# Side-chain requirements of a minibinder against peptide-methionine (R)-S-oxide reductase

The site on peptide-methionine (R)-S-oxide reductase from a Vulcanimicrobiota bacterium posed a mixed chemical problem. One small protein had to complement both a largely aliphatic N-terminal helix and a surface of loops and strands bearing aromatic rings, charges and backbone hydrogen-bonding groups. All structures were computed rather than measured, so every effect on binding is a prediction.

Target sequence: MTRVQMLVGAAALLTTASSVKLAHAAERYAVAMSPAAWLRKLGPARYAILREGGTEAPYSSPLDKEFAVGTYLCAGCNQAAFSSTTKYHAGEGWPSFWNVLPGAVRFQKDYQLLGEVRTEVHCSRCGGHLGHRFHDGPQPTGLRYCIDGLALRFIPRHDAGRG

Starting binder sequence: MSREEFREAMEALRAARRRIRRGIEAEEGKGELSESEEVYYEMLKFKLKVAEVLLSMDLEEMDERGEEEYERLVRENREVLERIMRFPWP

Computed backbone of the complex, before any changes:
């Protein structure tokens, strides 16, 4: 193994739990900006998640406890990604959904340091990292989309307050 | 690797170390931690350990033993790493 491979592995470990996201910038997306433009748009906290593939601290997002009726948009490009109707309490400190809106995301295999494979989830419109998908979720799908709250913007349903 | 490539990698590691240290301080400022917070804190502490070892080496040391040092850190911390890697992060 070369010095470059070792440093890339170390950098990936130090920045995220997933090293593959740093190597997969080549895909094309309908919304694309320079890194500087993304940083200006998102600010450093959202940029670290959406563009660098970082992971927010557990229980750090108010969206973890958000259960009002509405839609969760990608914070990078405002594409609708998740519905409140699929949100549930996973109890781990991150917003969790048992399904995703049709066509809203793409997937990528994510190889961990010890050979464990995970499914990375990113916005289909801008490529922003959202989180990971697991198979330990509730019915009807059995899926858990474990998503960084900083990657999302919640839009309450307009008529939810009229009841 | 070139000296410039090495310098850029080390600058990235120093920036990461600063972010890791701030994350550690935030977790230490909490009271009792939940399981996910505890695993997150352990991850940050391991990442800091890796960063400190790598940042202590110059280019020649990195060329000669960088890979071995990284592999040693992984071996010596295998139990913690298995816990971190099995945890279902976003």

The 90-residue binder comprised three helices and a C-terminal tail. Each mutant was made from, and compared with, the parent sequence, meaning the best design up to that point.

## 1. Glu37Ala+Tyr40Ile+Phe87Asn

In binder helix 2, Glu37 lay against target Pro58 and Tyr59, and Tyr40 against target Ala57 and Pro58. In the tail, Phe87 met target Trp94. The triple mutant scored far below the parent sequence and could not be placed reliably. Removing two aromatic rings and shortening the glutamate probably cost packing, although the three effects could not be separated.

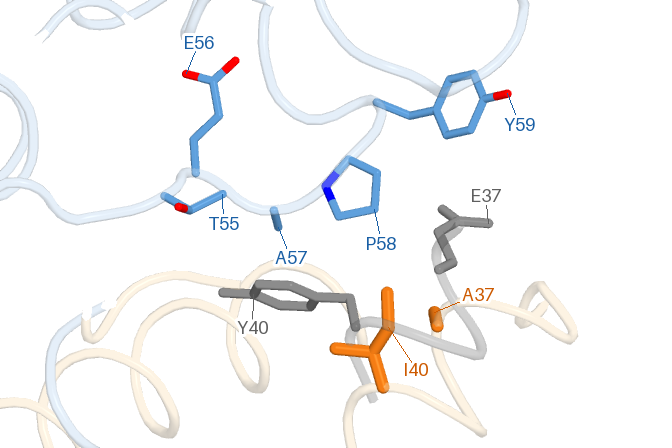
Tyr40Ile and Glu37Ala overlaid on the parent pose, with old side chains gray, new ones orange and target Thr55 to Tyr59 blue. These views use one predicted model apiece and draw its polar contacts as dashes; only those that persist from model to model count as bonds in the text.

## 2. Leu54His+Glu67Lys+Met85Asp

Leu54 in binder helix 2 grazed target Met6 and Ala10. In helix 3, Glu67 touched target Met1 and Met6, while Met85 rested on target Leu113 and Leu114. The modelled interaction became much weaker, with no dependable pose. A carboxylate beside two leucines was a plausible liability, as were the charge reversal and the more polar histidine.

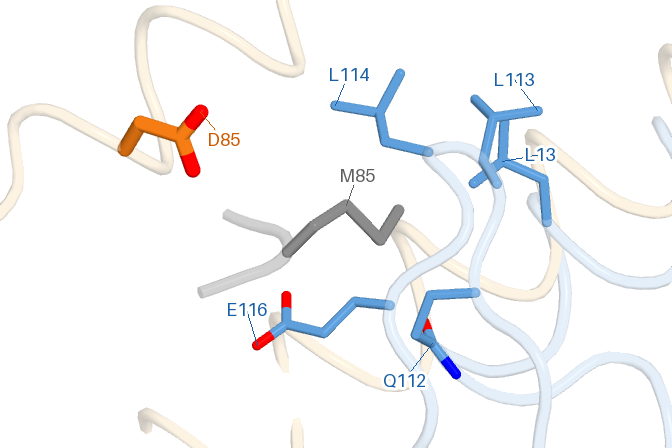
Met85Asp overlaid on the parent pose near target Leu113, Leu114 and Glu116.

## 3. Met43Lys

Met43, in binder helix 2, made no consistent contact with the target. With lysine in its place, the mutant scored far below the parent sequence, and its position on the target was uncertain. The contacts did not explain this loss.

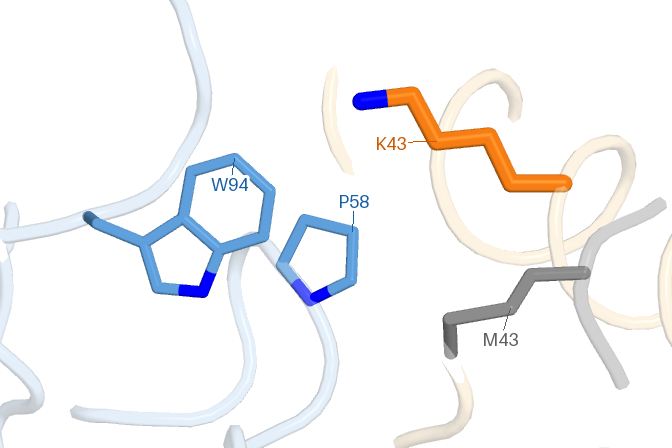
Met43Lys overlaid on the parent pose, with target Pro58 and Trp94.

## 4. Met43Lys+Lys47Ser+Phe87Met

Met43Lys recurred with two other substitutions. Lys47 in binder helix 2 had touched target Leu13 and Leu14 and hydrogen-bonded to the Leu13 backbone, while tail residue Phe87 had lain against target Trp94. The modelled interaction became stronger, and this mutant became the parent sequence.

Lys43 brushed target Leu13, Ser47 retained only the contact with target Leu14, and Met87 stayed on target Trp94 while adding a backbone hydrogen bond to target Arg118. Binder Leu59 and Met62 also reached target Arg3, and binder Tyr70 reached target Met1, whereas binder Ser36 left Trp94. Serine may have relieved repulsion between lysines one helical turn apart, or flexible methionine may have let the tail settle. Neither was isolated, but the effect of Met43Lys evidently depended on, or was outweighed by, its companions.

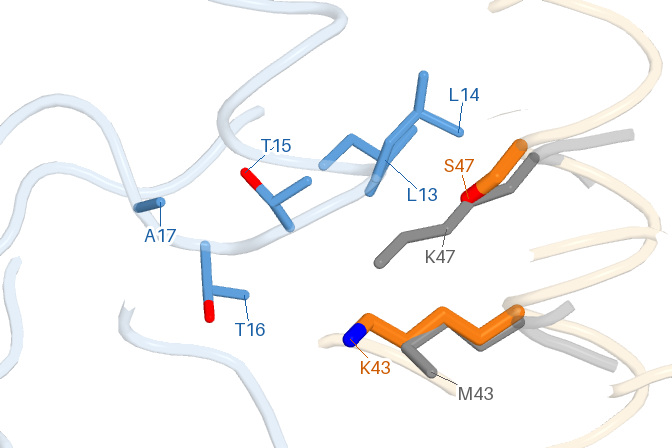
Lys47Ser and Met43Lys beside target Leu13 to Ala17.

## 5. Ala51Pro

Ala51 in binder helix 2 made only glancing contact with target Leu14. Proline left the modelled interaction much weaker, and no reliable complex emerged. Because proline lacks the amide hydrogen needed for helical hydrogen bonding, it probably distorted the helix.

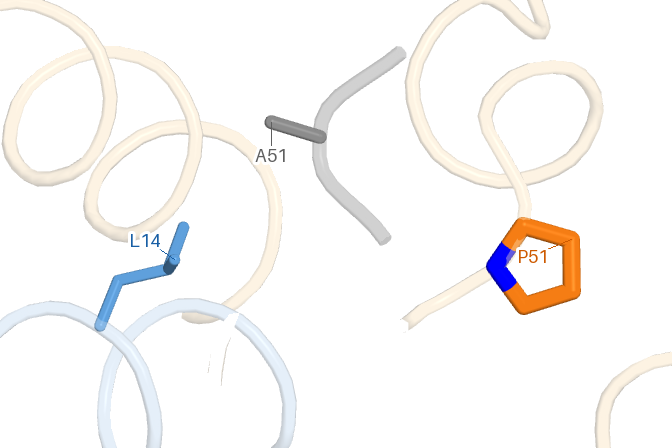
Ala51Pro overlaid on the parent pose beside target Leu14.

## 6. Tyr40Glu

Tyr40 in binder helix 2 covered target Glu56, Ala57 and Pro58. The glutamate mutant scored far below the parent sequence. The binder adopted a different pose, in which Glu40 had no persistent partner. The substitution likely removed favorable packing of an aromatic ring on proline and brought a negative charge near target Glu56.

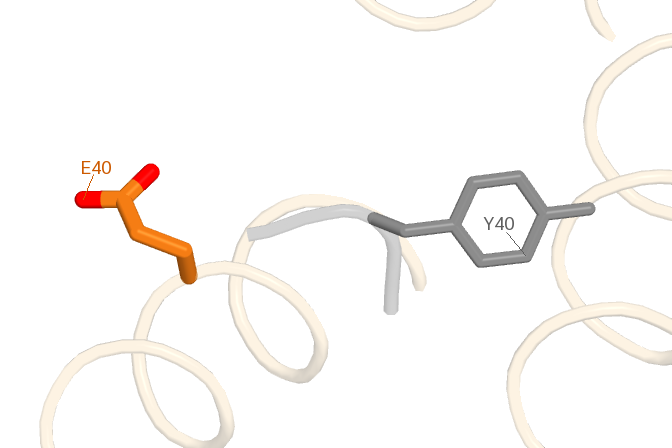
Tyr40Glu with the parent binder overlaid on the mutant pose, where no target residue was near enough to draw.

## 7. Ser47Trp+Ala51Asp+Pro90Met

Binder Ser47 touched target Leu14, as Ala51 did faintly. The binder's terminal Pro90 nestled among target Thr55, Trp94, Cys146, Ile147 and Asp148, with backbone hydrogen bonds to target Thr55 and His132. Together the substitutions made the modelled interaction far weaker and left the pose unresolved. Crowding by tryptophan, charge beside a leucine and loss of the proline ring could each have contributed.

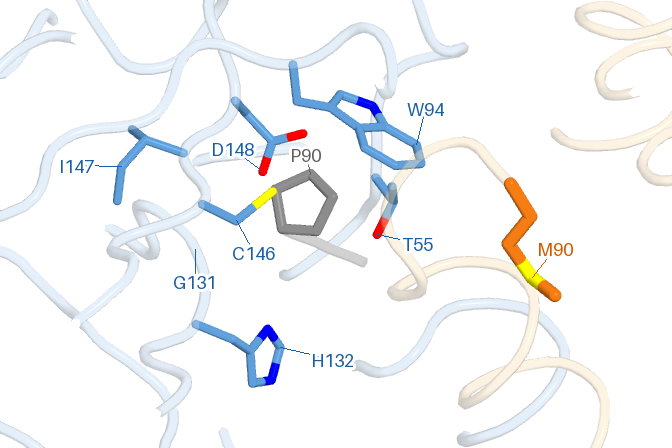
Pro90Met overlaid on the parent pose among target Thr55, Trp94, His132 and Cys146 to Asp148.

## 8. Ser2Asp+Ser34Asp+Tyr70Phe

Of the two binder loop serines, Ser2 had no regular partner and Ser34 skimmed target Tyr59. Tyr70 in helix 3 contacted target Met1, Met6 and Leu113. This combination scored far below the parent sequence and gave no trustworthy pose. Either the added negative charges or the missing tyrosine hydroxyl might have been responsible.

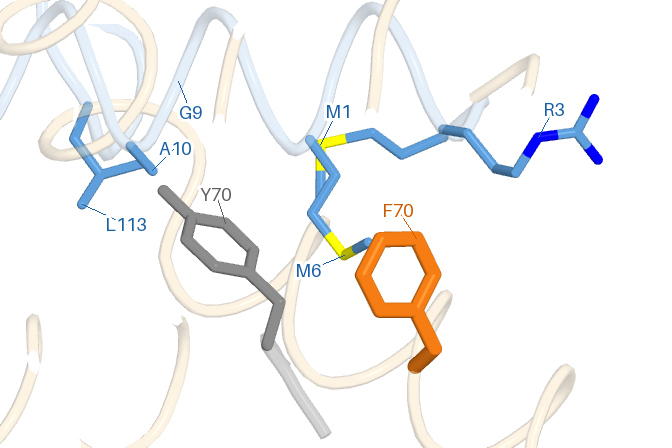
Tyr70Phe overlaid on the parent pose near target Met1, Met6, Ala10 and Leu113.

## 9. Ser47Met+Ser56Glu+Pro88Asp

In binder helix 2, Ser47 met target Leu14 and Ser56 had no lasting contact. Tail residue Pro88 sat against target Glu92, Trp94, Phe134 and Arg144. A much weaker modelled interaction resulted, without a well-defined complex. Aspartate may have loosened the tail and suited its aromatic neighbors poorly, although the helix substitutions could also have mattered.

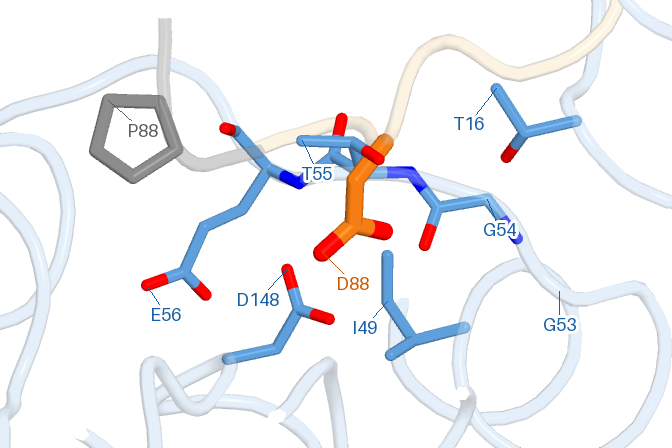
Pro88Asp overlaid on the parent pose, with target Gly53 to Glu56 and Asp148.

## 10. Phe46Ala

Phe46 in binder helix 2 leaned on target Leu13. Truncated to alanine, it gave a mutant that scored far below the parent sequence and had no convincing placement. A methyl group probably could not replace the ring's hydrophobic bulk, whether against the target or within the binder.

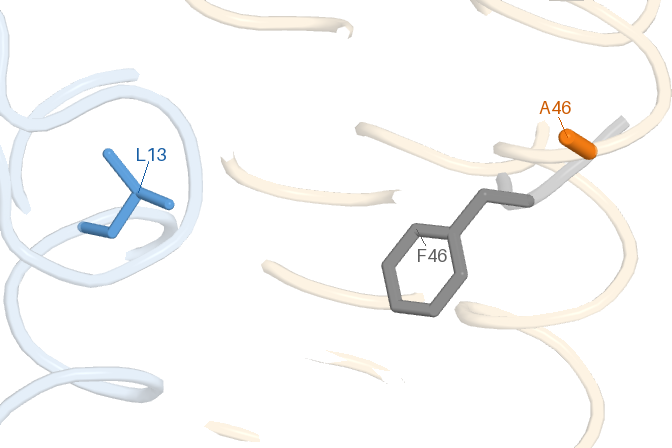
Phe46Ala beside target Leu13.

## 11. Arg19Glu

Arg19 in binder helix 1 only just reached target Thr15. The charge reversal made the modelled interaction stronger and was carried forward. Glu19 had no stable target contact, binder Leu59 and Met62 withdrew from target Arg3, and binder Glu67 left target Met1. These changes did not account for the gain, which may have reflected charge balance within the arginine-rich helix.

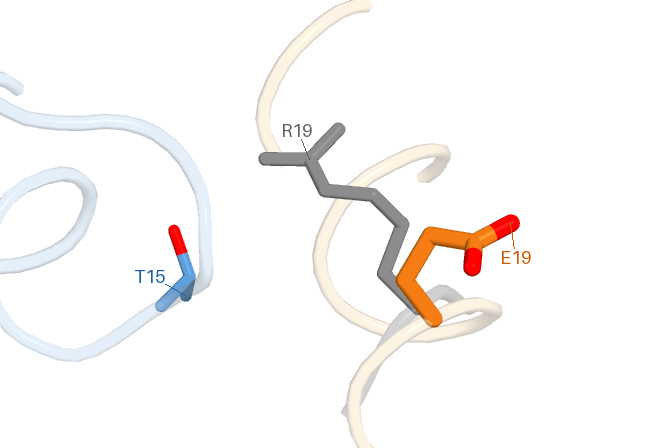
Arg19Glu near target Thr15.

## 12. Pro90Leu

At the binder's C terminus, Pro90 still lay among target Thr55, Trp94 and Cys146 to Asp148, its backbone hydrogen-bonded to Thr55. With leucine, the modelled interaction was far weaker and no pose could be assigned with confidence. Hydrophobicity alone thus seemed insufficient where the compact, constrained ring had fitted.

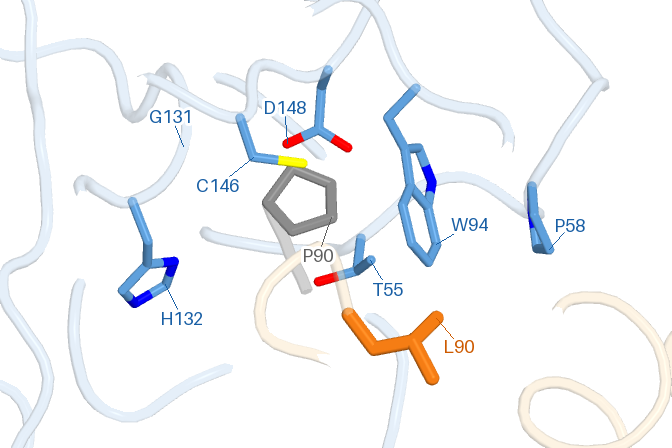
Pro90Leu overlaid on the parent pose among target Thr55, Trp94, Cys146 and Asp148.

## 13. Ser34Arg

Ser34, in the binder loop preceding helix 2, lightly touched target Tyr59. The arginine mutant scored above the parent sequence and replaced it. Arg34 now lay against Tyr59, suggesting that its long chain and flat guanidinium group covered aromatic surface that serine could scarcely reach.

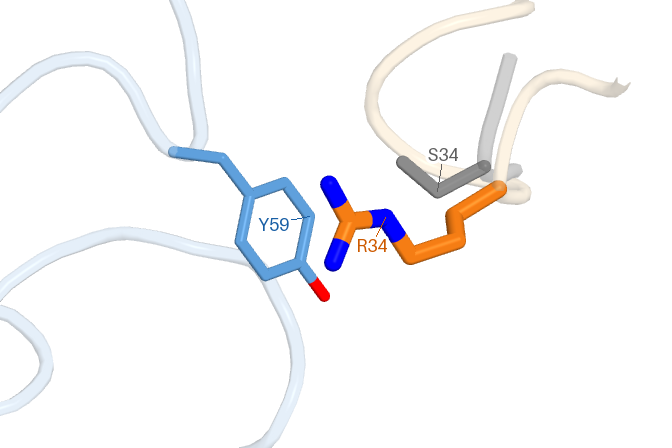
Ser34Arg beside target Tyr59.

## 14. Ala9Leu+Arg34Thr+Ser36Val

Ala9 in binder helix 1 had no consistent partner, and Arg34 rested on target Tyr59. Ser36 in helix 2 touched target Pro58 and Glu92 and hydrogen-bonded to the Glu92 backbone. The modelled interaction became weaker, so the parent sequence was retained.

Thr34 kept the Tyr59 contact, while Val36 met target Pro58, Glu92 and Trp94 without the hydrogen bond. Binder Leu81 gained target Leu113, and binder Met87 lost Trp94. The added nonpolar contacts may not have repaid the loss of the serine hydroxyl or the arginine, though no substitution was isolated.

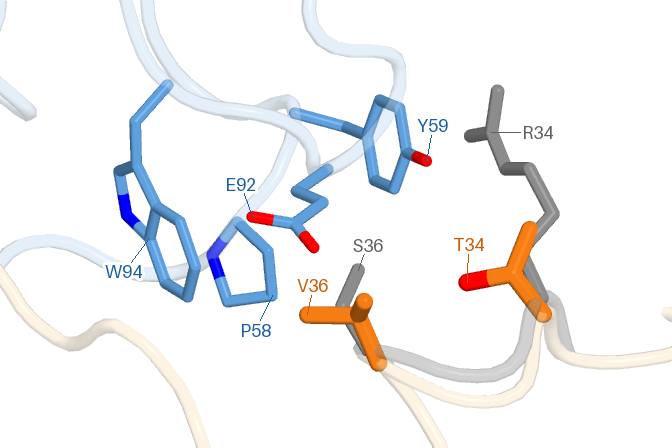
Ser36Val and Arg34Thr with target Pro58, Tyr59, Glu92 and Trp94.

## 15. Leu54Ile

Leu54 in binder helix 2 now contacted target Leu7. The isoleucine mutant scored about level with the parent sequence and was not carried forward. Ile54 only grazed Leu7, suggesting that the exact shape of this aliphatic contact mattered little.

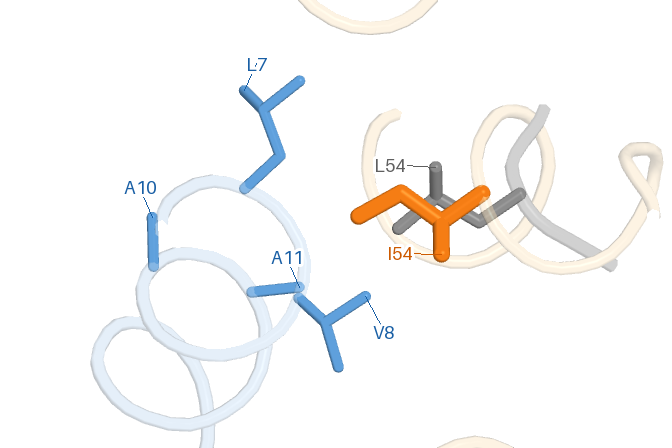
Leu54Ile with target Leu7, Val8, Ala10 and Ala11.

## 16. Glu37Arg

Glu37 in binder helix 2 lay alongside target Tyr59. Arginine here made the modelled interaction much weaker and the placement unreliable. Although arginine had suited the same tyrosine from position 34, a second one may have crowded the site or repelled binder Arg34.

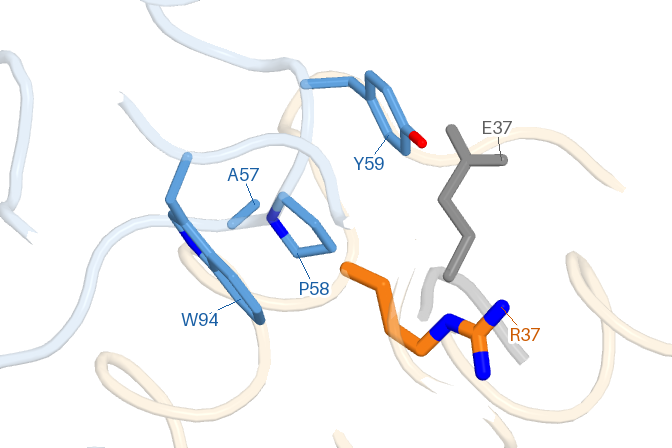
Glu37Arg overlaid on the parent pose near target Ala57, Pro58, Tyr59 and Trp94.

## 17. Leu44Tyr

Leu44 in binder helix 2 had no sustained contact with the target. Its tyrosine counterpart scored far below the parent sequence. Tyr44 brushed target Leu14, and binder Ser36, Glu37 and Tyr40 gained target Trp94, Pro58 and Glu56, respectively. In the tail, however, Pro88 lost target Trp94 and Trp89 lost target Thr55. The larger side chain may have shifted helix 2 at the tail's expense.

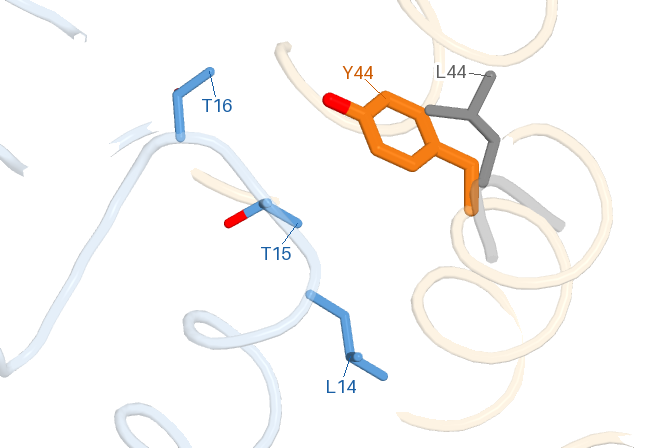
Leu44Tyr beside target Leu14, Thr15 and Thr16.

## 18. Pro90His

Histidine replaced the binder's terminal proline, which had contacted target Thr55, Trp94 and Cys146 to Asp148. The modelled interaction became far weaker. His90 still touched Thr55, Trp94 and Cys146 but missed Ile147 and Asp148, and its backbone hydrogen bond moved from target Thr55 to Arg118. Among other rearrangements, binder Met85 lost its backbone bond to Arg118 and binder Met87 left Trp94. As with leucine, a larger residue lacking proline's constraint probably fitted poorly.

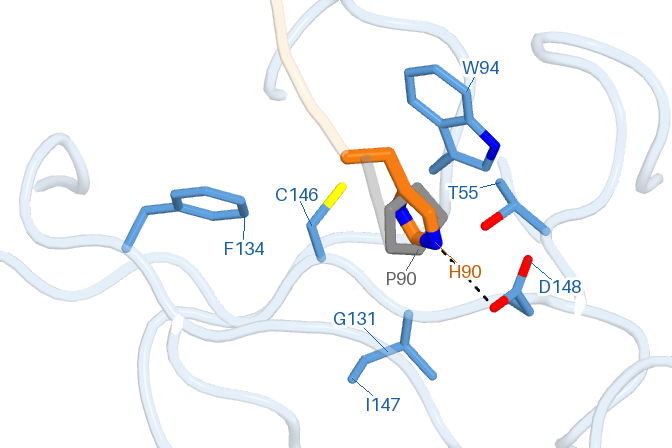
Pro90His among target Thr55, Trp94, Phe134 and Cys146 to Asp148.

## The final design and the target's preferences

The best design was mutant 13, which carried Arg19Glu+Ser34Arg+Met43Lys+Lys47Ser+Phe87Met. It scored far above the starting binder, and its interface was predicted with confidence.

Final binder sequence: MSREEFREAMEALRAARREIRRGIEAEEGKGELRESEEVYYEKLKFSLKVAEVLLSMDLEEMDERGEEEYERLVRENREVLERIMRMPWP

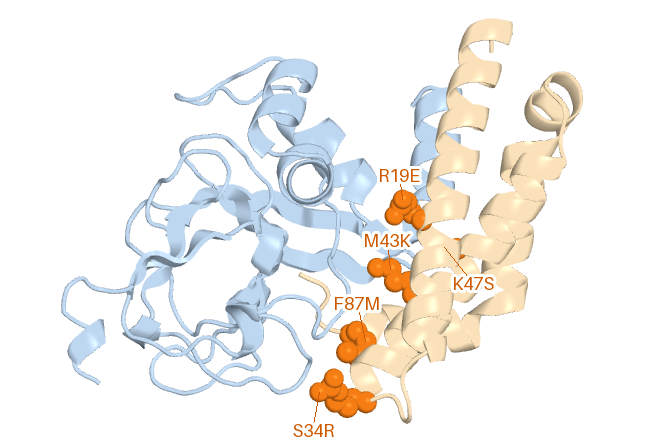
The whole final complex, with the target pale blue, the binder pale orange and side chains differing from the start as orange spheres.

The predictions favored a nonpolar tail around target Trp94, made of Met87, Pro88, Trp89 and, most clearly, a compact Pro90. Backbone hydrogen bonds joined binder Met85 and Met87 to target Arg118, Trp89 to target His132, and Pro90 to target Thr55. Around target Pro58 and Tyr59, the favored binder residues were a long Arg34, an acidic Glu37, an aromatic Tyr40 and, less certainly, a small hydrogen-bonding Ser36.

Along the target helix, binder Lys43 and Ser47 met target Leu14, with Lys43 hydrogen-bonded to its backbone, and binder position 54 accepted leucine or isoleucine. Binder Tyr70 lay on target Ala10, while acidic Asp63 and Glu67 formed salt bridges with target Arg3. The predictions also favored binder Glu19, Leu44 and Phe46, although these were not among the final contacts. They disfavored larger residues at binder position 90, glutamate at 40, arginine at 37, tyrosine at 44, alanine at 46, proline at 51, and lysine at 43 without its accompanying substitutions.